The target is a DUF1488 domain-containing protein from Pseudomonadota, or possibly one domain of it: MSGRTEGPWAYQEQSDAYTHIVRGPNNRFICQLSQDSSGEIERTARLISAAPEMRDELQMLCDVLEAGADPLPVEVDARIAFARAAIAKANGEQP

The starting binder is a nanobody (VHH) of 120 residues: QLQLVESGGGLVQPGGSLRLSCEASGFTVTRYLMAWYRQAPGKQRELVAFIIDNGYINYADSVKGRFTISRDNAKNTVYLQMNSLRPEDTAIYYCAKIERLSDGRLDDYWGKGTPVTVSS

Structure prediction before any mutation:
Amino acid sequence: MSGRTEGPWAYQEQSDAYTHIVRGPNNRFICQLSQDSSGEIERTARLISAAPEMRDELQMLCDVLEAGADPLPVEVDARIAFARAAIAKANGEQP
Amino acid sequence: QLQLVESGGGLVQPGGSLRLSCEASGFTVTRYLMAWYRQAPGKQRELVAFIIDNGYINYADSVKGRFTISRDNAKNTVYLQMNSLRPEDTAIYYCAKIERLSDGRLDDYWGKGTPVTVSS
Repeated sequence: MSGRTEGPWAYQEQSDAYTHIVRGPNNRFICQLSQDSSGEIERTARLISAAPEMRDELQMLCDVLEAGADPLPVEVDARIAFARAAIAKANGEQP
Repeated sequence: QLQLVESGGGLVQPGGSLRLSCEASGFTVTRYLMAWYRQAPGKQRELVAFIIDNGYINYADSVKGRFTISRDNAKNTVYLQMNSLRPEDTAIYYCAKIERLSDGRLDDYWGKGTPVTVSS
């Protein structure tokens, strides 16, 4: 039984540079970070918003690497692609 | 019904350029991982480039700097611009749609391919 809100999570885009909220599916509130306009907290919130994808893709990469000698080339390529997408989300790079 | 149709392949001299197109129907290309693969005779199919739903792009080392993947949502088409072509780029080029299922497993769908020959 899962004890946490499943992803995807997202940084709430808004016109107010001081408010930093991460939300899950169906607009479910996940967290609000410190008010700050410096950009540091926004970057931190975006990292947090990528947590579900980073956890899931890290798990899948571990599974592929631990399965032995014959992963399909397409599976390795796709796992790398999705892992890099999760990293990009965490870094606040293109949505 | 899903369909991927590649076009734009052909015969070209070394150093030349080609633009491959992959027109999709039955789904929206910007919502999935779209990839170009290639397969030379007697060799395993290998990744050339991919673009994922959020726009992140990656290339195989062998084509980095020479090939560019892009997409056009209005035409529901994925492109591969191939510049500075070499004989070792000779292959059948395949467009693929790769979907991440809800449990994390992958499902893939492939076009029929378009042949590219780089030769004097």

The site is a mostly helical surface where the target's nonpolar V74, A78, A81 and F82 lie among charged side chains. From the binder's loops, L33 in CDR1 rests on target A78 and F82, while F50 and Y56 in CDR2 meet target A81 and R84, respectively. In CDR3, I98 covers target V74, R100 forms a salt bridge with target E57, and G104 and L106 engage target R79. The binder's framework adds Y37, L47 and W110 around target V74 and D77.

All structures and outcomes described here are computed, not measured. Numbering runs sequentially along each chain, with no antibody scheme. Each mutant is made from the best design so far, called the reference, and compared with it.

Problem: What does D107→L, in the binder's CDR3, do to the starting design?

Solution: It is computed to be neutral. Neither aspartate nor leucine keeps a lasting contact with the target, which may be why removing the charge matters so little. The reference stays.

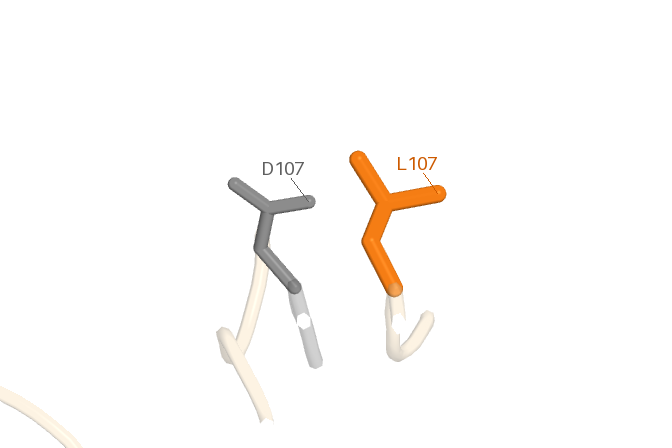
Binder D107→L, with the old side chain gray and the new one orange; target residues, blue in close-ups, are too distant to appear here. Here and below, any dashes link polar atoms that lie close in one sampled model; the text follows the consensus of the predictions, so the two can differ.

Problem: How does a small polar residue fare at the same position, with D107→S?

Solution: The computed result is again essentially unchanged. Serine finds no steady partner on the target either, and the substitution is not kept.

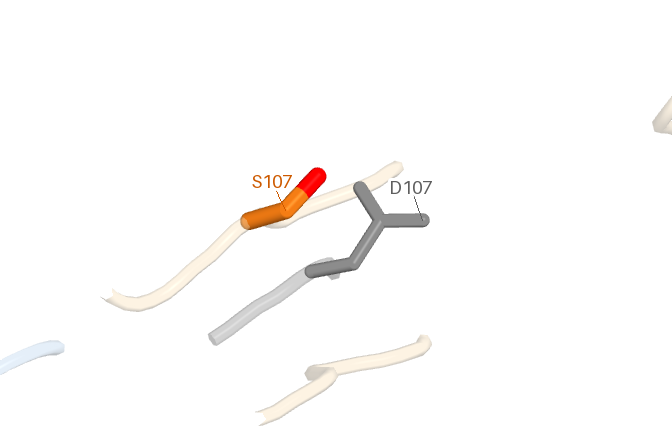
Binder D107→S, with no target residue near enough to draw.

Problem: What happens with Y56→Q in CDR2 and R100→H in CDR3?

Solution: The pair is computed to be unfavorable. In the reference, Y56 leans on target R84, and R100 pairs with target E57 and lies against F82. Glutamine lacks the ring and histidine is shorter and mostly uncharged, so either could be costly, but the mutant cannot be placed reliably on the target.

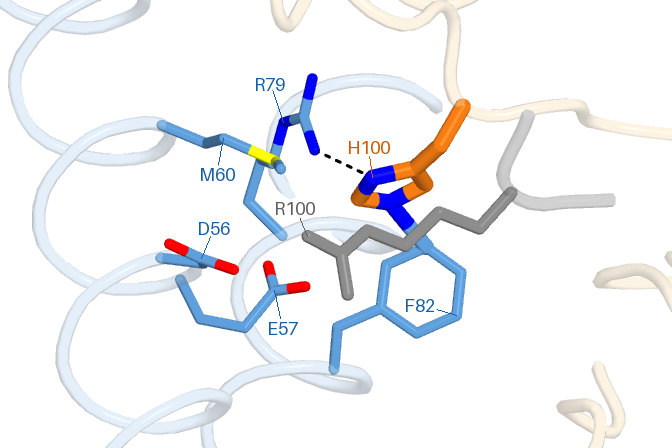
Binder R100→H beside target D56, E57, M60, R79 and F82.

Problem: What comes of T30→S and R31→D in CDR1, together with N58→D in CDR2?

Solution: This mutant is computed to be strongly favorable and becomes the reference. Binder positions 30 and 31 make no steady contact before or after. The new D58 just grazes target R84, and binder Y37 loses its packing against target V74. A more negative binder may suit the site's arginines, but the contacts do not explain so large a gain, and no single substitution can be credited.

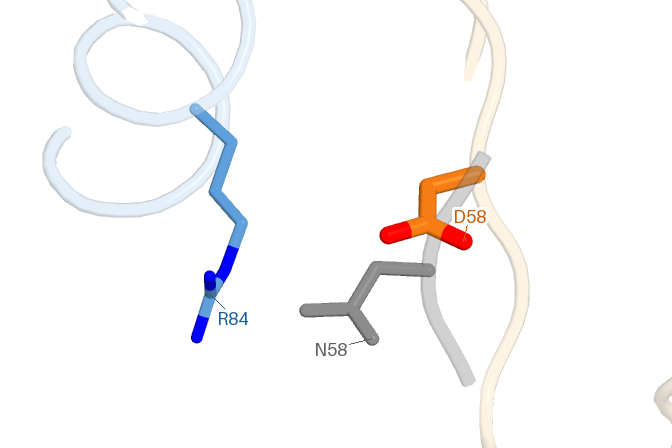
Binder N58→D beside target R84.

Problem: How do G55→N and Y56→P in CDR2 fare alongside R100→F in CDR3?

Solution: They are computed to be unfavorable. The binder shifts, with F100 settling on target E75, A78, R79 and F82, and N55 on target P95. However, the salt bridge to target E57 disappears, as does the backbone hydrogen bond from binder G104 to target R79. Proline also gives up the tyrosine's hold on target R84, A85 and A88. The new packing apparently fails to repay these losses.

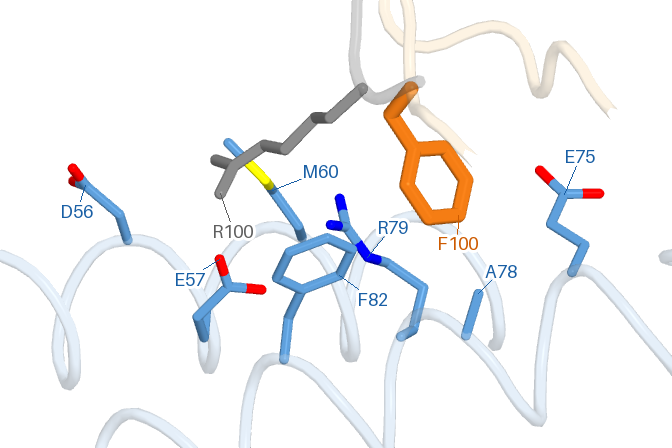
Binder R100→F among target D56, E57, M60, E75, A78, R79 and F82.

Problem: What is the effect of Y56→L in CDR2 with R105→Y in CDR3?

Solution: The effect is computed to be unfavorable. Leucine keeps target R84 and A85 but misses A88, and binder I52 parts from target F82. Y105 only brushes target M60 and R79, adding little to the arginine's faint contact. Thinner CDR2 packing is a plausible cause.

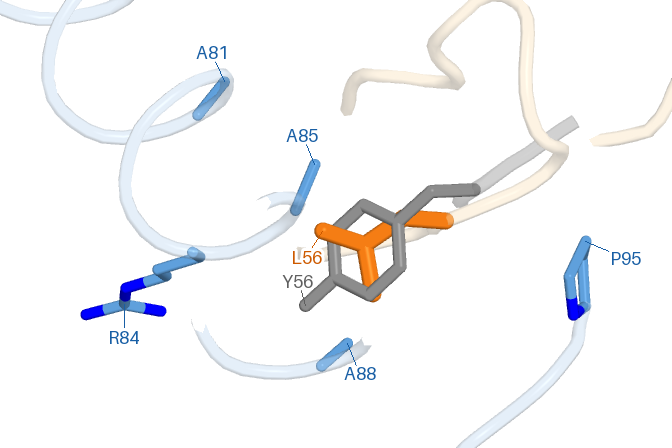
Binder Y56→L near target A81, R84, A85, A88 and P95.

Problem: What about a larger ring in CDR2, with Y56→W alone?

Solution: Tryptophan is computed to be unfavorable. It retains target A85 and A88 and reaches P95, but leaves R84. Although binder Y37 regains target V74, the result suggests that the fit of tyrosine matters more than added ring area.

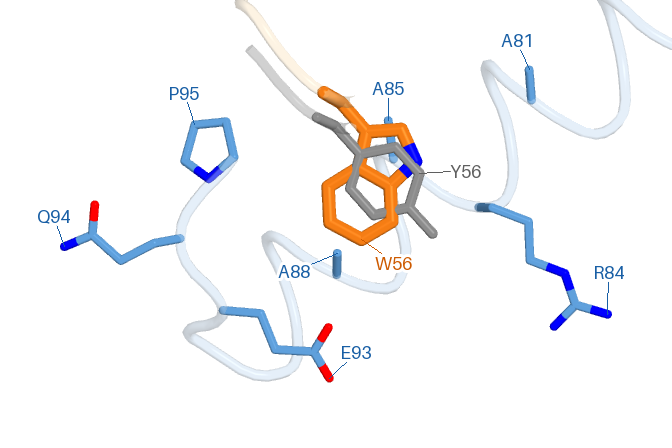
Binder Y56→W with target A81, R84, A85, A88, E93, Q94 and P95.

Problem: How does the design respond to I52→M in CDR2?

Solution: The substitution is computed to be strongly unfavorable. I52 sits against target F82 and A85, whereas the mutant has no dependable bound arrangement. Both side chains are hydrophobic, so this spot probably prefers the compact, branched shape to a long, flexible one.

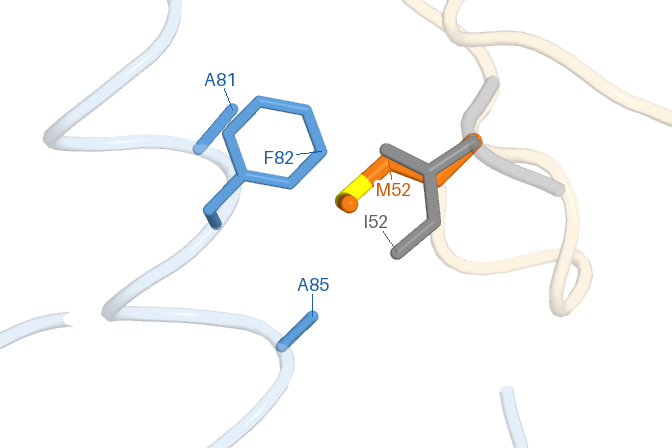
Binder I52→M beside target A81, F82 and A85.

Problem: What does Y56→L do by itself?

Solution: Alone, it is computed to be unfavorable by a wide margin. Leucine again falls short of target A88, and binder I52 again loses target F82, so these losses can now be traced to position 56. The milder result with R105→Y hints that Y105 offsets part of the cost.

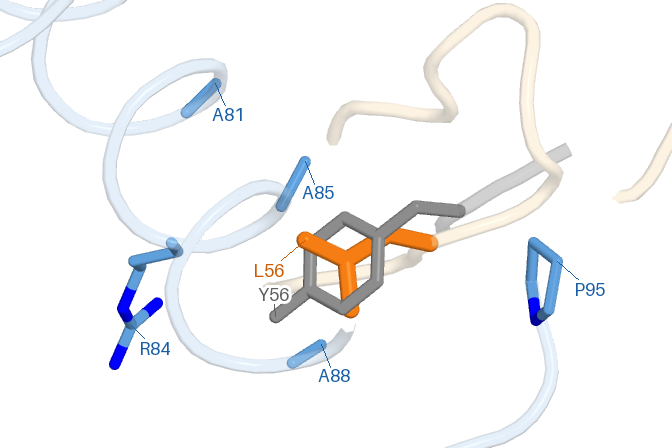
Binder Y56→L facing target A81, R84, A85, A88 and P95.

Problem: What follows from N54→V in CDR2 and I98→G in CDR3?

Solution: Together they are computed to be highly unfavorable. In the reference, N54 only skims target P95, while I98 covers target V74 and A78. Removing that hydrophobic side chain seems the likelier cause, but the mutant's placement is uncertain and the two effects cannot be separated.

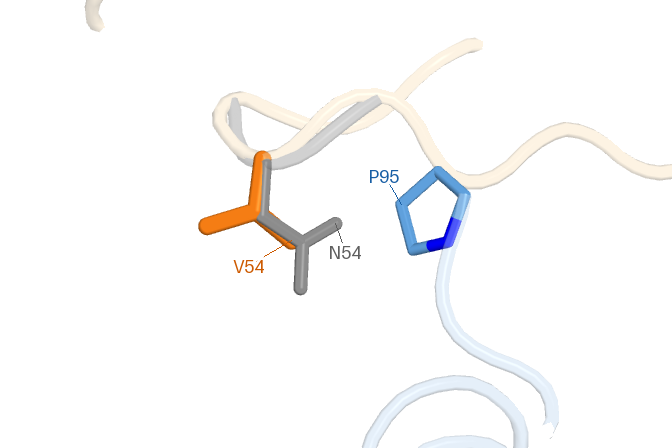
Binder N54→V near target P95, with the mutant overlaid on the reference pose.

Problem: What if two glycines gain side chains, through G55→T in CDR2 and G104→L in CDR3?

Solution: The mutant is computed to be very unfavorable. G55 lies at the fringe of target P95, and the backbone of G104 hydrogen-bonds to target R79. Larger residues might crowd the target or restrict loop shapes that glycine allows, though no trustworthy pose emerges to show this.

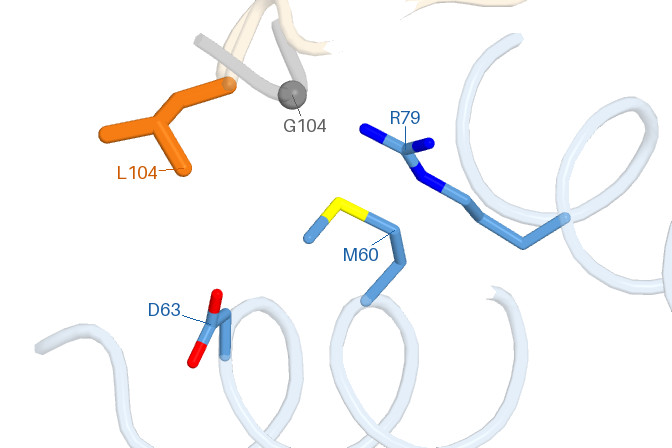
Binder G104→L overlaid on the reference pose, with target M60, D63 and R79.

Problem: How do the neighboring CDR2 substitutions N54→S and G55→Y fare?

Solution: They are computed to be unfavorable. Both positions lose their light touch on target P95, Y55 just reaches target Q94, and binder L106 gains target F82. These small changes do not clearly explain the result.

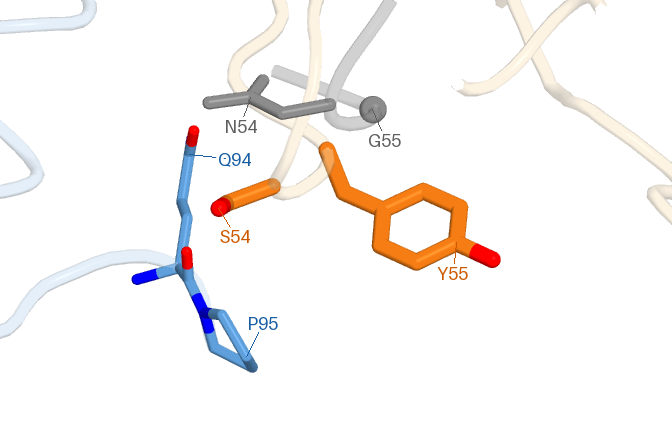
Binder N54→S and G55→Y beside target Q94 and P95.

Problem: What results from F50→L in CDR2 with R100→N and G104→V in CDR3?

Solution: The combination is computed to be strongly unfavorable. It alters the residues that pack against target A81, pair with target E57 and hydrogen-bond to target R79. Asparagine cannot form the salt bridge, but with no reliable model of the complex, any of the three could be responsible.

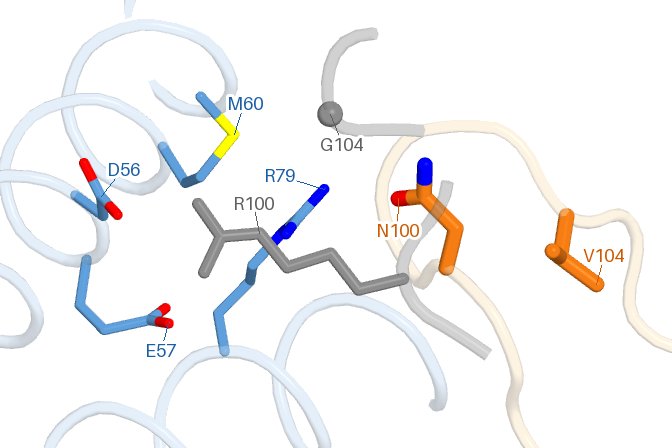
Binder R100→N and G104→V overlaid on the reference pose, with target D56, E57, M60 and R79.

Problem: What does moving a side-chain branch do, with I57→L in CDR2?

Solution: It is computed to be favorable, and this mutant becomes the reference. I57 has no steady contact, whereas L57 makes a backbone hydrogen bond to target Q94, in a loop near the target's C-terminus. Binder Y56 now also rests on Q94. Since leucine's side chain cannot hydrogen-bond, it probably helps by letting the main chain settle differently.

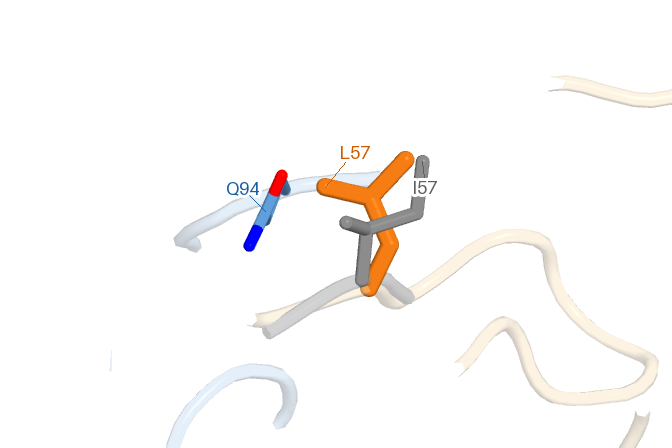
Binder I57→L beside target Q94.

Problem: What happens when the reversal L57→I is combined with D108→E in CDR3?

Solution: This pair is computed to be highly unfavorable. The hydrogen bond to target Q94 vanishes. The longer E108 packs against target V74, which D108 only grazes, and binder Y37 returns to V74 too. Even so, the loss exceeds the earlier gain from L57, suggesting that glutamate carries a cost of its own.

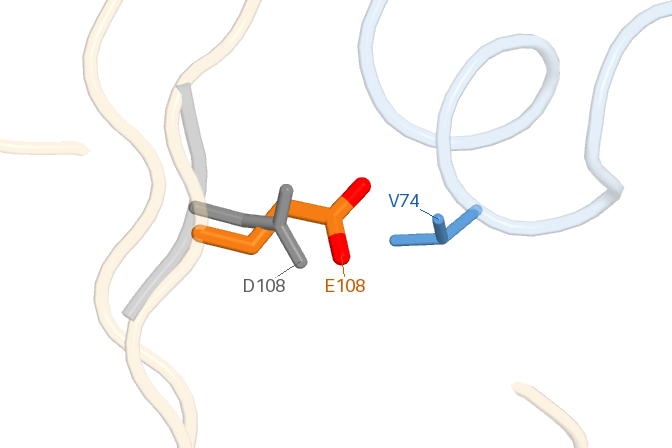
Binder D108→E beside target V74.

Problem: How do Y56→D and L57→I in CDR2 fare with R105→E in CDR3?

Solution: They are computed to be very unfavorable. In the reference, Y56 spans target R84, A85, A88 and Q94, L57 bonds to Q94, and R105 brushes target R79. The mutant cannot be positioned with confidence. Acidic residues near target arginines apparently do not make up for losing the ring and the leucine.

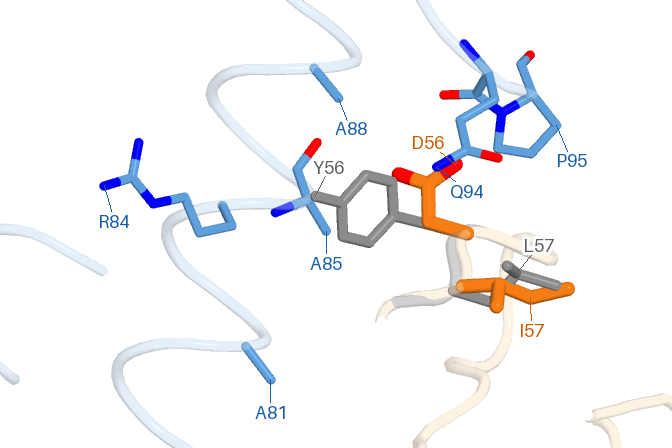
Binder Y56→D and L57→I overlaid on the reference pose, with target A81, R84, A85, A88, Q94 and P95.

Problem: What is the effect of L33→N in CDR1 with Y56→F in CDR2?

Solution: The mutant is computed to be unfavorable. N33 keeps target F82 but loses A78, as binder I98 also leaves A78. F56 holds target R84, A85 and A88 but not Q94. New packing by binder Y37, F50 and D58 does not appear to compensate. Either the polar residue on a nonpolar patch or the missing hydroxyl could be to blame.

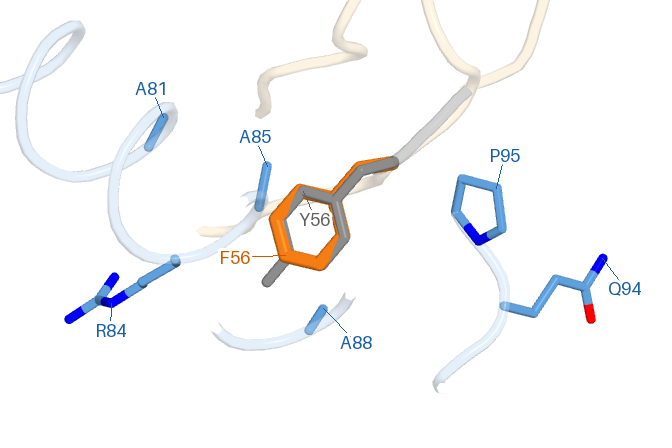
Binder Y56→F with target A81, R84, A85, A88, Q94 and P95.

Problem: What comes of L106→K and D107→L, side by side in CDR3?

Solution: The pair is computed to be favorable and is carried into the reference. L106 lies on target E75 and R79, but K106 makes no lasting contact, and L107 instead covers target V74 and E75. Binder R100 takes over from G104 in making a backbone hydrogen bond to target R79. Binder L101 gains target M60 and binder D108 gains V74, while binder I98 leaves target A78 and W110 leaves V74. Since D107→L alone is neutral in the starting design, the gain may come from a loop rearrangement that puts the leucine to use.

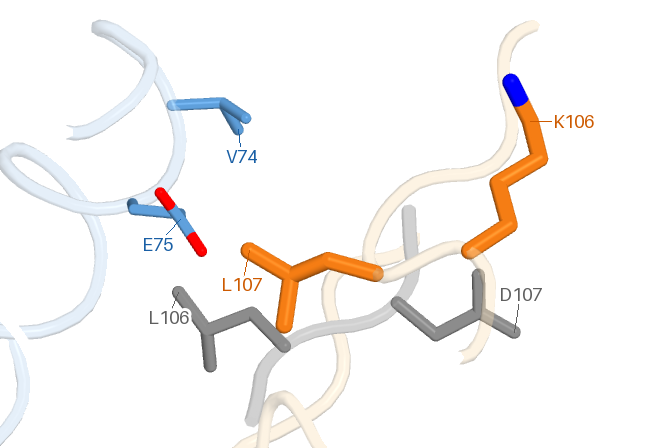
Binder L106→K and D107→L by target V74 and E75, with the old binder overlaid on the new pose.

Problem: How does this reference respond to Y56→I in CDR2?

Solution: Isoleucine is computed to be strongly unfavorable. Tyrosine stretches across target R84, A85, A88 and Q94, and without it no convincing pose is found. A short, branched side chain probably cannot cover the same surface.

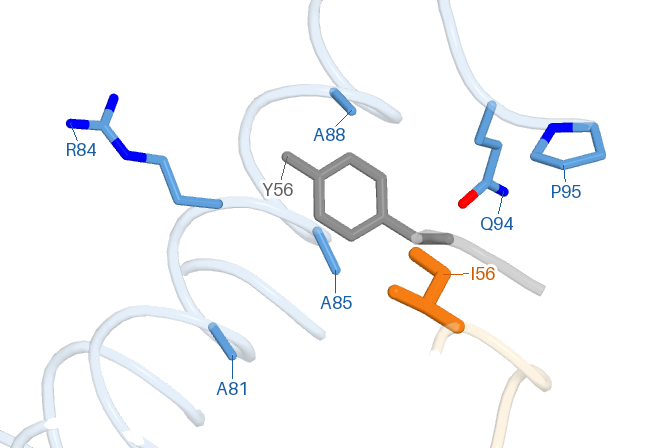
Binder Y56→I near target A81, R84, A85, A88, Q94 and P95.

The best design overall is: QLQLVESGGGLVQPGGSLRLSCEASGFTVSDYLMAWYRQAPGKQRELVAFIIDNGYLDYADSVKGRFTISRDNAKNTVYLQMNSLRPEDTAIYYCAKIERLSDGRKLDYWGKGTPVTVSS

It carries T30→S, R31→D, I57→L, N58→D, L106→K and D107→L. It is computed to be far more favorable than the start, with moderate confidence in its predicted interface.

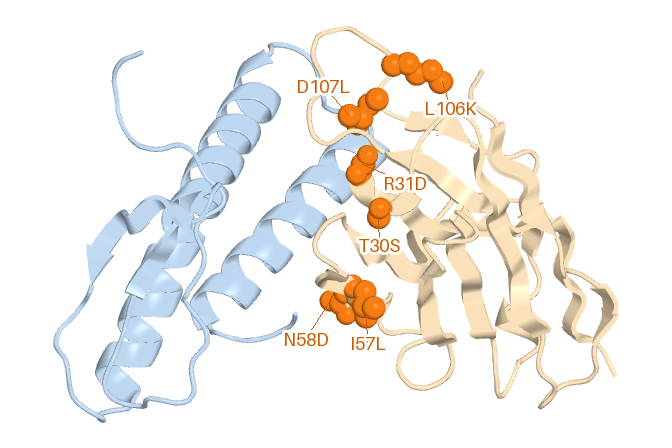
The final complex, with the target pale blue, the binder pale orange and the side chains that differ from the start as orange spheres.

The predictions favor a binder that covers the target's nonpolar helical face with closely fitting hydrophobic side chains: L33 and I52 on target F82, F50 on A81, I98 and L107 on V74, and L101 on M60. Binder position 56 is best served by tyrosine, which lies across target R84, A85 and A88 and reaches Q94. Polar links border this core, with binder Y37 bonding to target D77, the backbone at binder L57 to target Q94, and the long, positive binder R100 pairing with target E57. Binder S30, D31 and D58 are favored as a group, as are K106 and L107.

The predictions argue most directly against leucine, isoleucine or tryptophan at binder position 56, and methionine at 52. On the evidence of combined substitutions only, they also discourage replacing binder R100, stripping hydrophobic bulk from positions 33, 50 or 98, and adding side chains at G55 or G104.